# Nanobody substitutions at a mixed acidic and aromatic site on an acetyltransferase

The site posed a problem of mixed chemistry. Carboxylates, which are costly to strip of water, lay among aromatic and aliphatic side chains, a few basic residues and exposed loop backbone. A binder had to cover the nonpolar patches without leaving the polar groups between them unpaired.

The target was ribosomal protein S18-alanine N-acetyltransferase from Eubacteriales, possibly a single domain of it, and the binder was a nanobody. All structures and changes in binding described here were computed, and none was measured at the bench.

Target sequence: MPEKKVAGNVQIVLMQERHLDALAELERLCFSQPWSREGLAAEQQDSTACFLVAEWEDTVVGYAGMHCVLDEAYVANVAVHPAFRQRGIGILLMQDLERCAKESGAAFLSLEVRASNQAAQALYQSCGFQELGVRKGLYDSPKEDGFILTKTFS

Starting nanobody: QVQLVETGGGLVQTGGSLRLSCKASGRLFSNSIMGWFRQAPGKERDFVAKILWSEGSTTYADSVKGRFTISRDNASNMVYLLMNNLKPEDTAVYYCAARLGRGYNGYPPSAYHYWGQGTQVTVSS

Folding the sequences together gives this model.
């Protein structure tokens, strides 16, 4: 029986081989220095990784990934297709990523975001992340600092 | 948590070679970046080379291209820096560093989460 409660709705699923081409394209749409298909594929072999894909009627509309070792979890990337933004997809991805981090035993989940990216910062702050620091010159094209945002789990 | 220990530094004459080693204890992520930096007396810590942990792709500072080679052995959690044709200006404390996550830019020291204690390389004229 197909799982059809999500007709017109977004499903969050684990990243699989069938997603990689679409994710590489999503990376090119979202970032000036996109991950390669090979880089994304390597995450399938990493036991520390949790990579989640947002699907709308079999179309990849976003993804988020993280790594966890011991009690430390770090977001690898978060992307939402530009045409599907402001529909709550980012929040859904982050909620499931936080579940992965907690289930893996993380004490916190940490991420980096361009200092100029106020929309992403607002999203993360709405999810309970707090700014804890700055990584100078982290980003290129253009060169820009990265803010460190962290959510601590109790 | 990742711990990094460098070995292989020492005194060498101009034109000589050294091979630095870095043992990482703990688990590295597939998208980690391993790097070598160096700090000469009175200077800031400068980028030397980096390698993508999973893919093995390498990048070098212009001042060391053609003379230095970074490599890694995933199975043993080792990163190496082979330094050939050493010059007095290569004299510095060399640091191994790990960035958990690819990010956009692994050149600045601020991008790296973990650092070794450093190993001294001295190149005599």
């Amino acid at each position: 029986m197909p799982e059809k409660k999500v007709a017109g709705n977004v499903q969050i699923v684990l990243m699989q081989e069938r997603h990689l081409d679409a994710l590489a394209e999503l990376e090119r749409l979202c970032f000036s220095q996109p991950w390669s298909r090979e880089g994304l594929a390597a995450e399938q072999q990493d036991s520390t990784a949790c990579f989640l894909v947002a699907e709308w009627e079999d179309t990849v509309v976003g993804y988020a990934g993280m790594h966890c070792v011991l009690d430390e979890a770090y977001v690898a990337n978060v992307a939402v297709h530009p045409a599907f933004r402001q529909r709550g997809i980012g929040i859904l991805l982050m909620q499931d990523l936080e579940r992965c981090a907690k289930e893996s035993g993380a004490a916190f989940l940490s991420l980096e975001v361009r200092a100029s990216n106020q929309a992403a910062q607002a999203l993360y702050q709405s999810c309970g992340f707090q700014e804890l620091g700055v990584r100078k010159g982290l980003y290129d094209s253009p060169k820009e600092d990265g803010f460190i945002l962290t959510k601590t789990f109790s | 948590q990742v711990q990094l220990v460098e070995t292989g530094g020492g005194l060498v004459q101009t034109g000589g070679s050294l091979r630095l080693s870095c043992k990482a204890s703990g688990r590295l992520f597939s998208n980690s970046i391993m790097g070598w930096f160096r700090q000469a007396p009175g200077k800031e810590r400068d980028f030397v080379a980096k390698i993508l942990w999973s893919e093995g792709s390498t990048t070098y500072a212009d001042s060391v291209k053609g003379r230095f080679t970074i490599s890694r052995d995933n199975a043993s959690n080792m990163v190496y820096l082979l330094m050939n044709n050493l010059k007095p200006e290569d004299t510095a404390v060399y640091y191994c560093a790990a960035r958990l996550g690819r990010g956009y830019n692994g050149y600045p020291p601020s991008a790296y989460h973990y650092w070794g204690q450093g190993t001294q390389v001295t190149v005599s004229s």

Residues are numbered sequentially along each chain, not by an antibody scheme. All substitutions were made in the nanobody, and each candidate was compared with its parent, the best design up to that point.

## 1. Positions 29 and 55

F29->L in CDR1 and E55->S in CDR2 together came out far behind in the prediction. F29 had rested against target T48, H67, V69 and Y74, while E55 lay against the like-charged target E38. The candidate could not be placed reliably on the target. Leucine may have filled the patch less well, but the two effects could not be separated, and both substitutions were discarded.

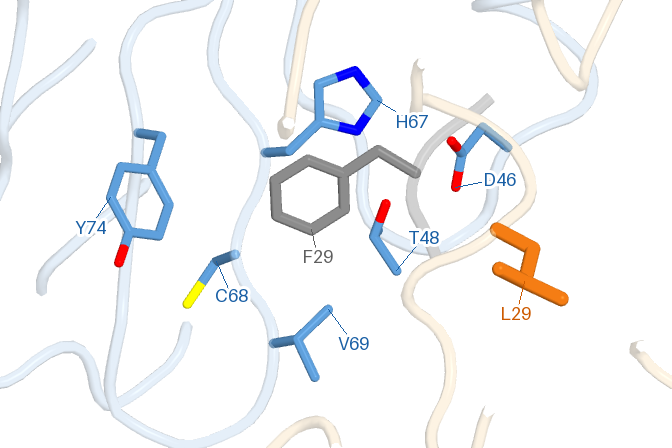
F29->L laid onto the parent's pose near target T48, H67, V69 and Y74, with the old side chain gray, the new one orange and target residues blue. Each close-up shows one of several predicted models, with close polar atoms joined by dashes; the description keeps to bonds found in a majority of the models.

## 2. Position 102

R102->Y in CDR3 was predicted to be very harmful. The arginine had lain against target W35, and with tyrosine the model found no convincing binding mode. A flexible cation may suit a tryptophan in acidic surroundings better than a rigid, neutral ring does. R102 was retained.

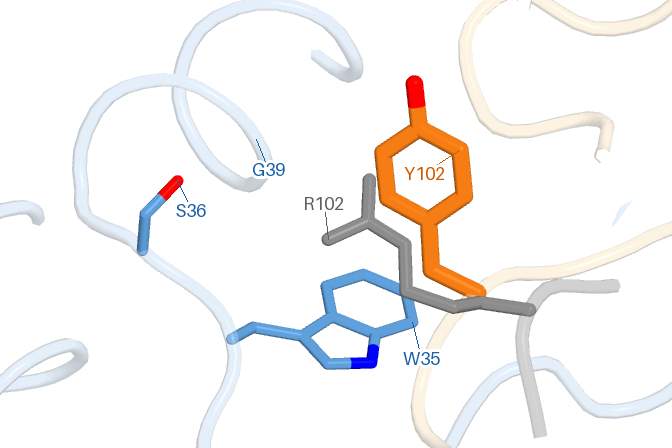
R102->Y with target W35, S36 and G39.

## 3. Position 30

With S30->K in CDR1, the candidate fell far behind in the prediction. Serine had hydrogen-bonded to target E43 and D46, and the lysine variant had no dependable pose. Although a positive charge might seem to suit these acids, the long side chain may not have fitted where a short one did. The parent was kept.

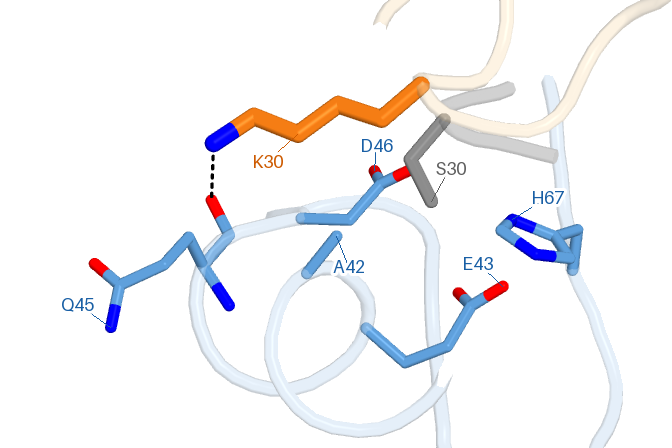
S30->K with target A42, E43, Q45, D46 and H67.

## 4. Positions 104 and 105

The CDR3 pair Y104->H and N105->Y came out ahead in the prediction. Y104 had touched target F31 and Y139; histidine instead nestled among target E27, F31, W35 and N77 and hydrogen-bonded to E27. N105 had bonded to the backbone of target G137 and L138, whereas tyrosine lay against L138 and Y139 and bonded to E112.

Nanobody P108 also gained contact with target L138, while R27 lost target S47 and T48, and S30 lost its bond to target E43. A small polar ring plausibly suited the partly acidic pocket, and a larger ring the nonpolar loop, though neither could be credited alone. This candidate became the parent.

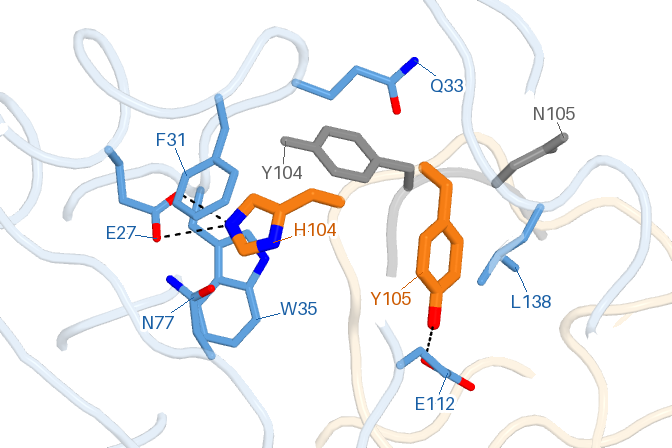
Y104->H and N105->Y with target E27, F31, W35, N77, E112 and L138.

## 5. Positions 55, 102 and 110

Combining E55->T in CDR2 with R102->Y and S110->E in CDR3 was predicted to do great harm. Position 55 lost its marginal contact with target E38 and G39, and tyrosine 102 lay against target H67 rather than W35. S110 had made hydrogen bonds involving backbone with target R135 and K136, but glutamate merely touched K136. Since R102->Y had already fared badly alone, the parts played by the other two were uncertain. None was kept.

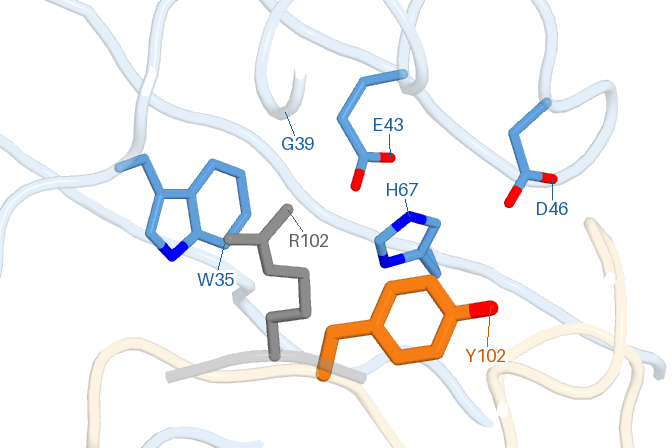
R102->Y with target W35, G39, E43, D46 and H67.

## 6. Positions 108 and 110

P108->S with S110->V, both in CDR3, left the candidate far behind in the prediction, without a trustworthy pose. Proline had leaned on target L138, and serine had bonded to target R135 and K136. Loss of the proline's rigidity or of the serine's hydroxyl could each have been responsible. The parent stood.

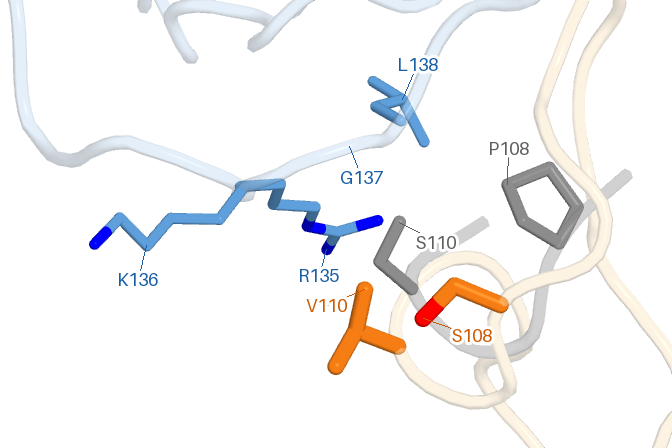
P108->S and S110->V with target R135, K136, G137 and L138.

## 7. Positions 29 and 110

F29->Y in CDR1 and S110->Y in CDR3 were jointly predicted to be very harmful. F29 had been in contact with target H67 and V69, and S110 had fitted closely against target R135 and K136. No reliable complex emerged. A bulky ring at 110 may have crowded that loop, although the added hydroxyl at 29 could also have mattered. Both were dropped.

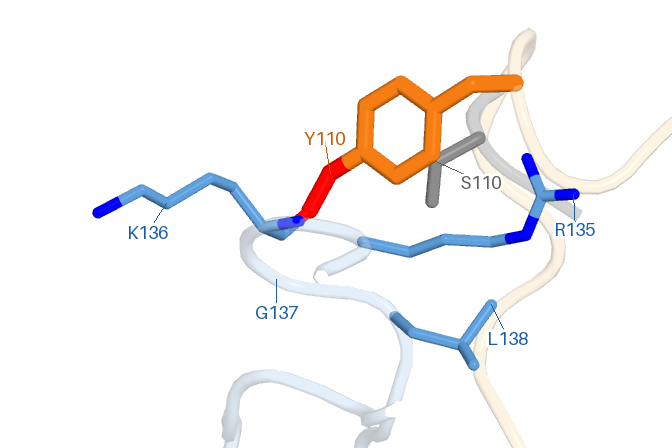
S110->Y with target R135, K136, G137 and L138.

## 8. Position 111

On its own, A111->L in CDR3 came out far behind in the prediction. Alanine had only grazed target R135 and L138, and the leucine variant could not be positioned with confidence. So light a contact did not explain the loss, though leucine may have disturbed the shape of CDR3. Alanine stayed.

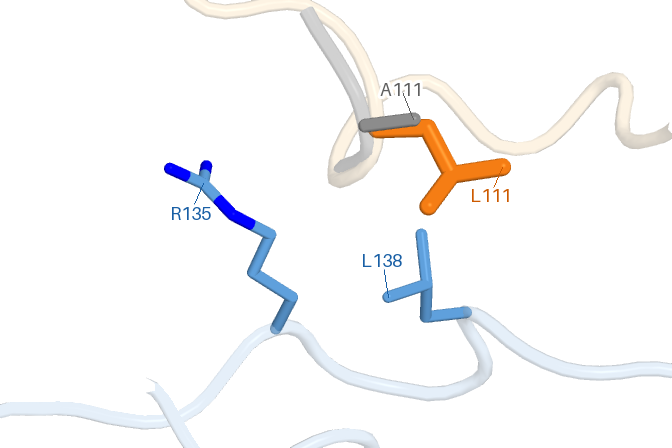
A111->L laid onto the parent's pose, with target R135 and L138.

## 9. Position 105

Y105->F in CDR3 was predicted to be helpful. Removing the hydroxyl ended the hydrogen bond to target E112, but the ring stayed against target L138 and Y139, and the residue's backbone gained a bond to target Q33. In CDR1, S30 gained close contact with target D46, while N31 lost a bond to target H67.

The ring therefore seemed to matter more than the hydroxyl, whose bond may not have repaid the cost of leaving water. The candidate became the new parent.

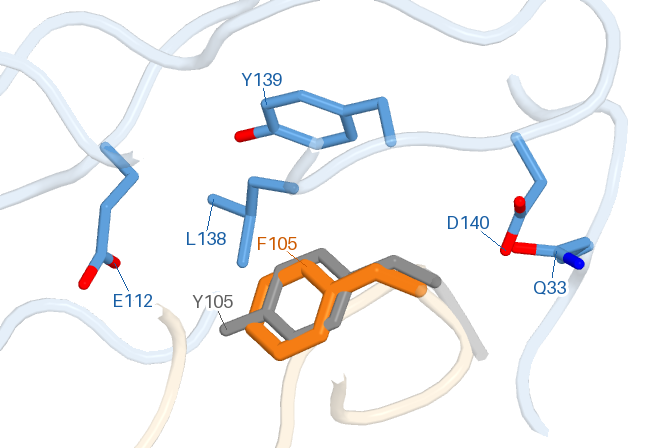
Y105->F with target Q33, E112, L138, Y139 and D140.

## 10. Positions 105, 106 and 108

The CDR3 substitutions F105->W, G106->V and P108->I fell far behind in the prediction, and no credible pose was found. F105 and P108 had both touched target L138, and the backbone of G106 had bonded to target D140. Each replacement added bulk, and exchanging glycine and proline could have reshaped the loop, so no single cause was identifiable. None was carried forward.

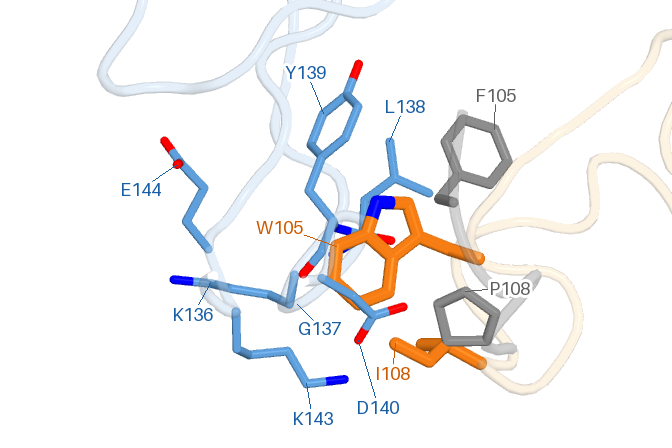
F105->W and P108->I laid onto the parent's pose, with target K136, G137, L138, Y139 and D140.

## 11. Position 30

S30->N in CDR1 was predicted to be harmless, with no clear gain. Asparagine stayed against target D46 but lacked the serine's hydrogen bond. Nanobody S110 gained contact with target K136, and N31 lost contact with target E43. The bond to D46 thus appeared dispensable when a short polar residue remained. The parent was unchanged.

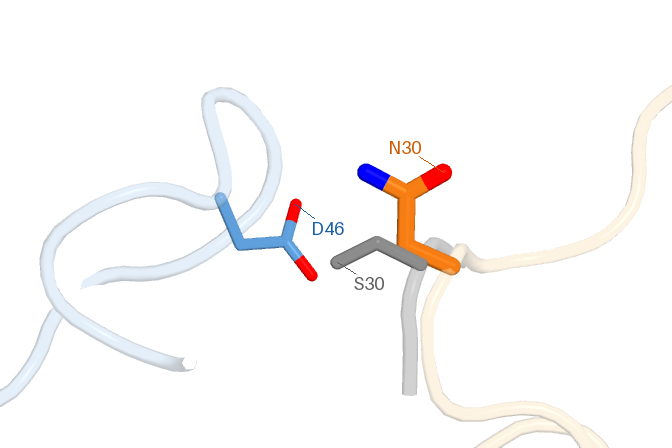
S30->N with target D46.

## 12. Position 27

R27->S in CDR1 came out about level in the prediction. Both residues only brushed target V69, which suggested that the arginine contributed little directly in this parent. The substitution was not adopted.

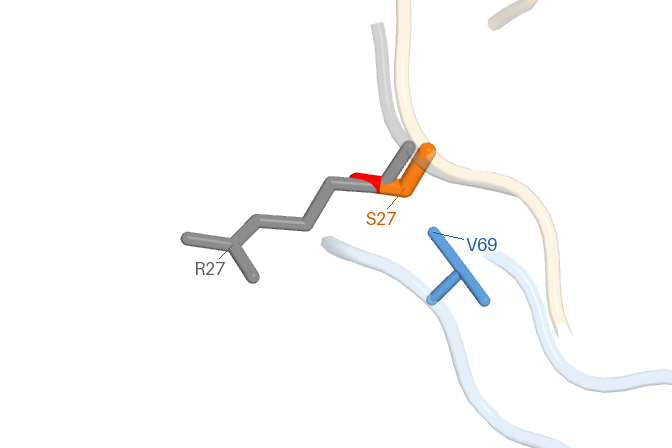
R27->S with target V69.

## 13. Positions 104 and 113

H104->P and H113->Q, both in CDR3, were together predicted to be harmful. Proline touched target F31 and Y139 but gave up the histidine's hydrogen bonds to target E27 and W35. H113 had lain against target Y74 and bonded to R135, whereas glutamine scarcely reached either.

Nanobody R102 gained a bond to the backbone of target P34, but N31, L100 and F105 lost contacts with target E43, Y74 and Q33, respectively. Either substitution could have loosened the interface, and both histidines were retained.

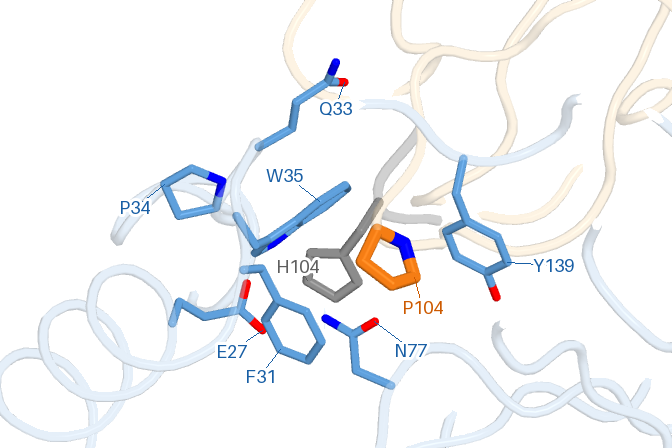
H104->P with target E27, F31, W35, N77 and Y139.

## 14. Positions 29, 30 and 100

F29->H and S30->D in CDR1, with L100->V in CDR3, came out ahead in the prediction. F29 by then only skimmed target D46, whereas histidine settled against target T48. Aspartate remained beside target D46 without the serine's hydrogen bond. Leucine had touched target Y74, and the shorter valine reached H67 and V69 as well.

Nanobody N31 gained a bond to target D46, and R102 came against target G39 and bonded to its backbone. The compact valine may have allowed closer seating, perhaps offsetting the placement of one acid beside another, but no substitution was tested alone. All three passed into the new parent.

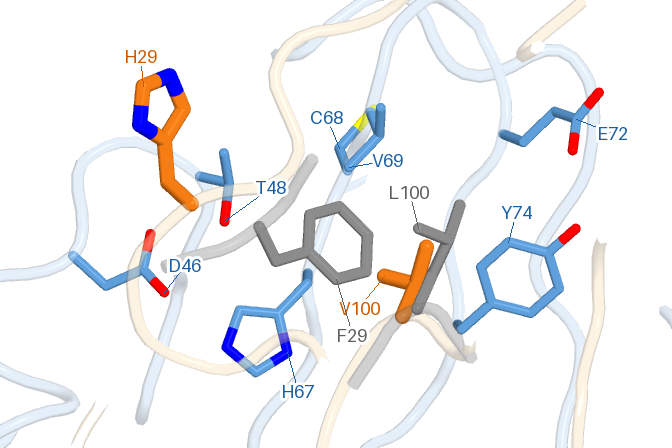
L100->V and F29->H with target D46, T48, H67, V69 and Y74.

## 15. Positions 104 and 105

In CDR3, H104->P with F105->H was predicted to be very harmful. Proline kept only target F31, losing E27, W35 and N77, while histidine 105 still lay against target L138 and Y139. Nanobody H29 lost target T48, and R102 lost target G39. Proline cannot reproduce the imidazole's hydrogen bonds, a likely liability in both candidates that carried it, though the more polar ring at 105 may have added to the loss. The parent was kept.

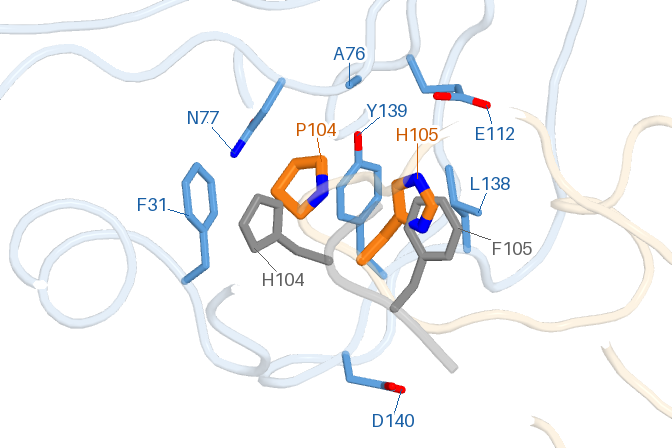
H104->P and F105->H with target F31, N77, E112, L138 and Y139.

## 16. Position 27

R27->E put this CDR1 variant far behind in the prediction, with no dependable pose. The arginine's glancing contact with target V69 did not account for this. Because neutral serine had been tolerated earlier, repulsion from the acidic site seemed more plausible than a need for arginine. The substitution was rejected.

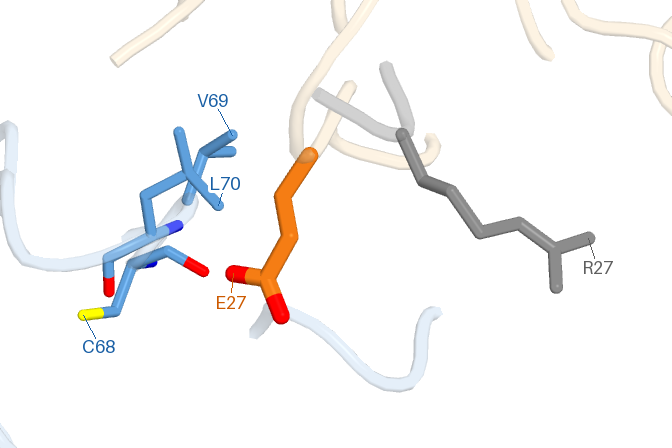
R27->E laid onto the parent's pose, with target C68, V69 and L70.

## 17. Position 113

H113->V in CDR3 was predicted to cause great harm. Histidine had rested against target Y74, and the valine variant could not be placed convincingly. Together with the glutamine candidate, this suggested that a flat ring suited the position. H113 was retained.

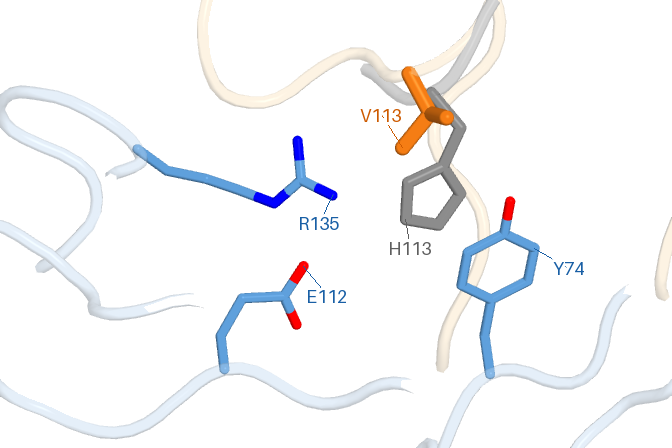
H113->V laid onto the parent's pose, with target Y74, E112 and R135.

## The resulting design

Candidate 14 was the best overall, carrying F29->H, S30->D, L100->V, Y104->H and N105->F. It came out far ahead of the starting nanobody in the prediction, although its modelled interface was only moderately confident.

Final sequence: QVQLVETGGGLVQTGGSLRLSCKASGRLHDNSIMGWFRQAPGKERDFVAKILWSEGSTTYADSVKGRFTISRDNASNMVYLLMNNLKPEDTAVYYCAARVGRGHFGYPPSAYHYWGQGTQVTVSS

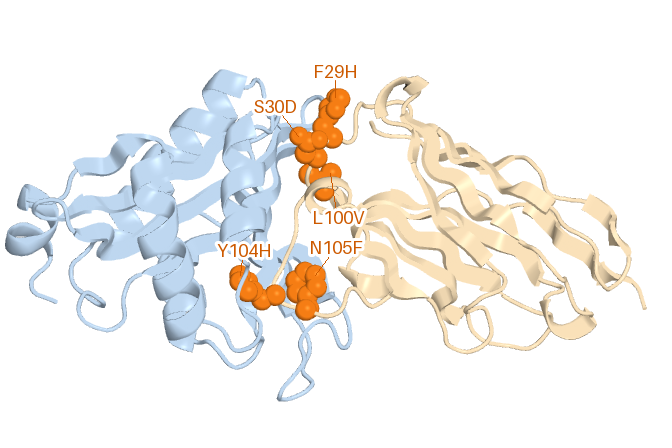
The whole final complex, with the target pale blue, the nanobody pale orange and side chains that differ from the start as orange spheres.

## What the predictions favored at this site

CDR3 carried most of the modelled interface. The predictions favored histidine at 104, bonding to target E27 and W35, and a nonpolar phenyl ring at 105 against target L138 and Y139. They also favored arginine at 102, which finally lay against target W35 and formed a salt bridge with E43, and histidine at 113 against target Y74. Valine at 100 covered target H67, V69 and Y74, though it was favored only as part of a group, as were H104, H29 and D30.

Nanobody N31, R99 and Y114 paired with target E43 and D46, E112, and E72 and Y74, respectively, but were never varied. Position 30 accepted short polar residues, and position 27 tolerated serine.

The predictions disfavored lysine at 30, glutamate at 27, tyrosine at 102, leucine at 111 and valine at 113. Every combination that put proline at 104 or replaced G106, P108 or S110 also fell behind. The favored binder thus kept compact residues along the target loop from R135 to D140, a nonpolar ring on L138 and Y139, and hydrogen-bond donors facing the carboxylates.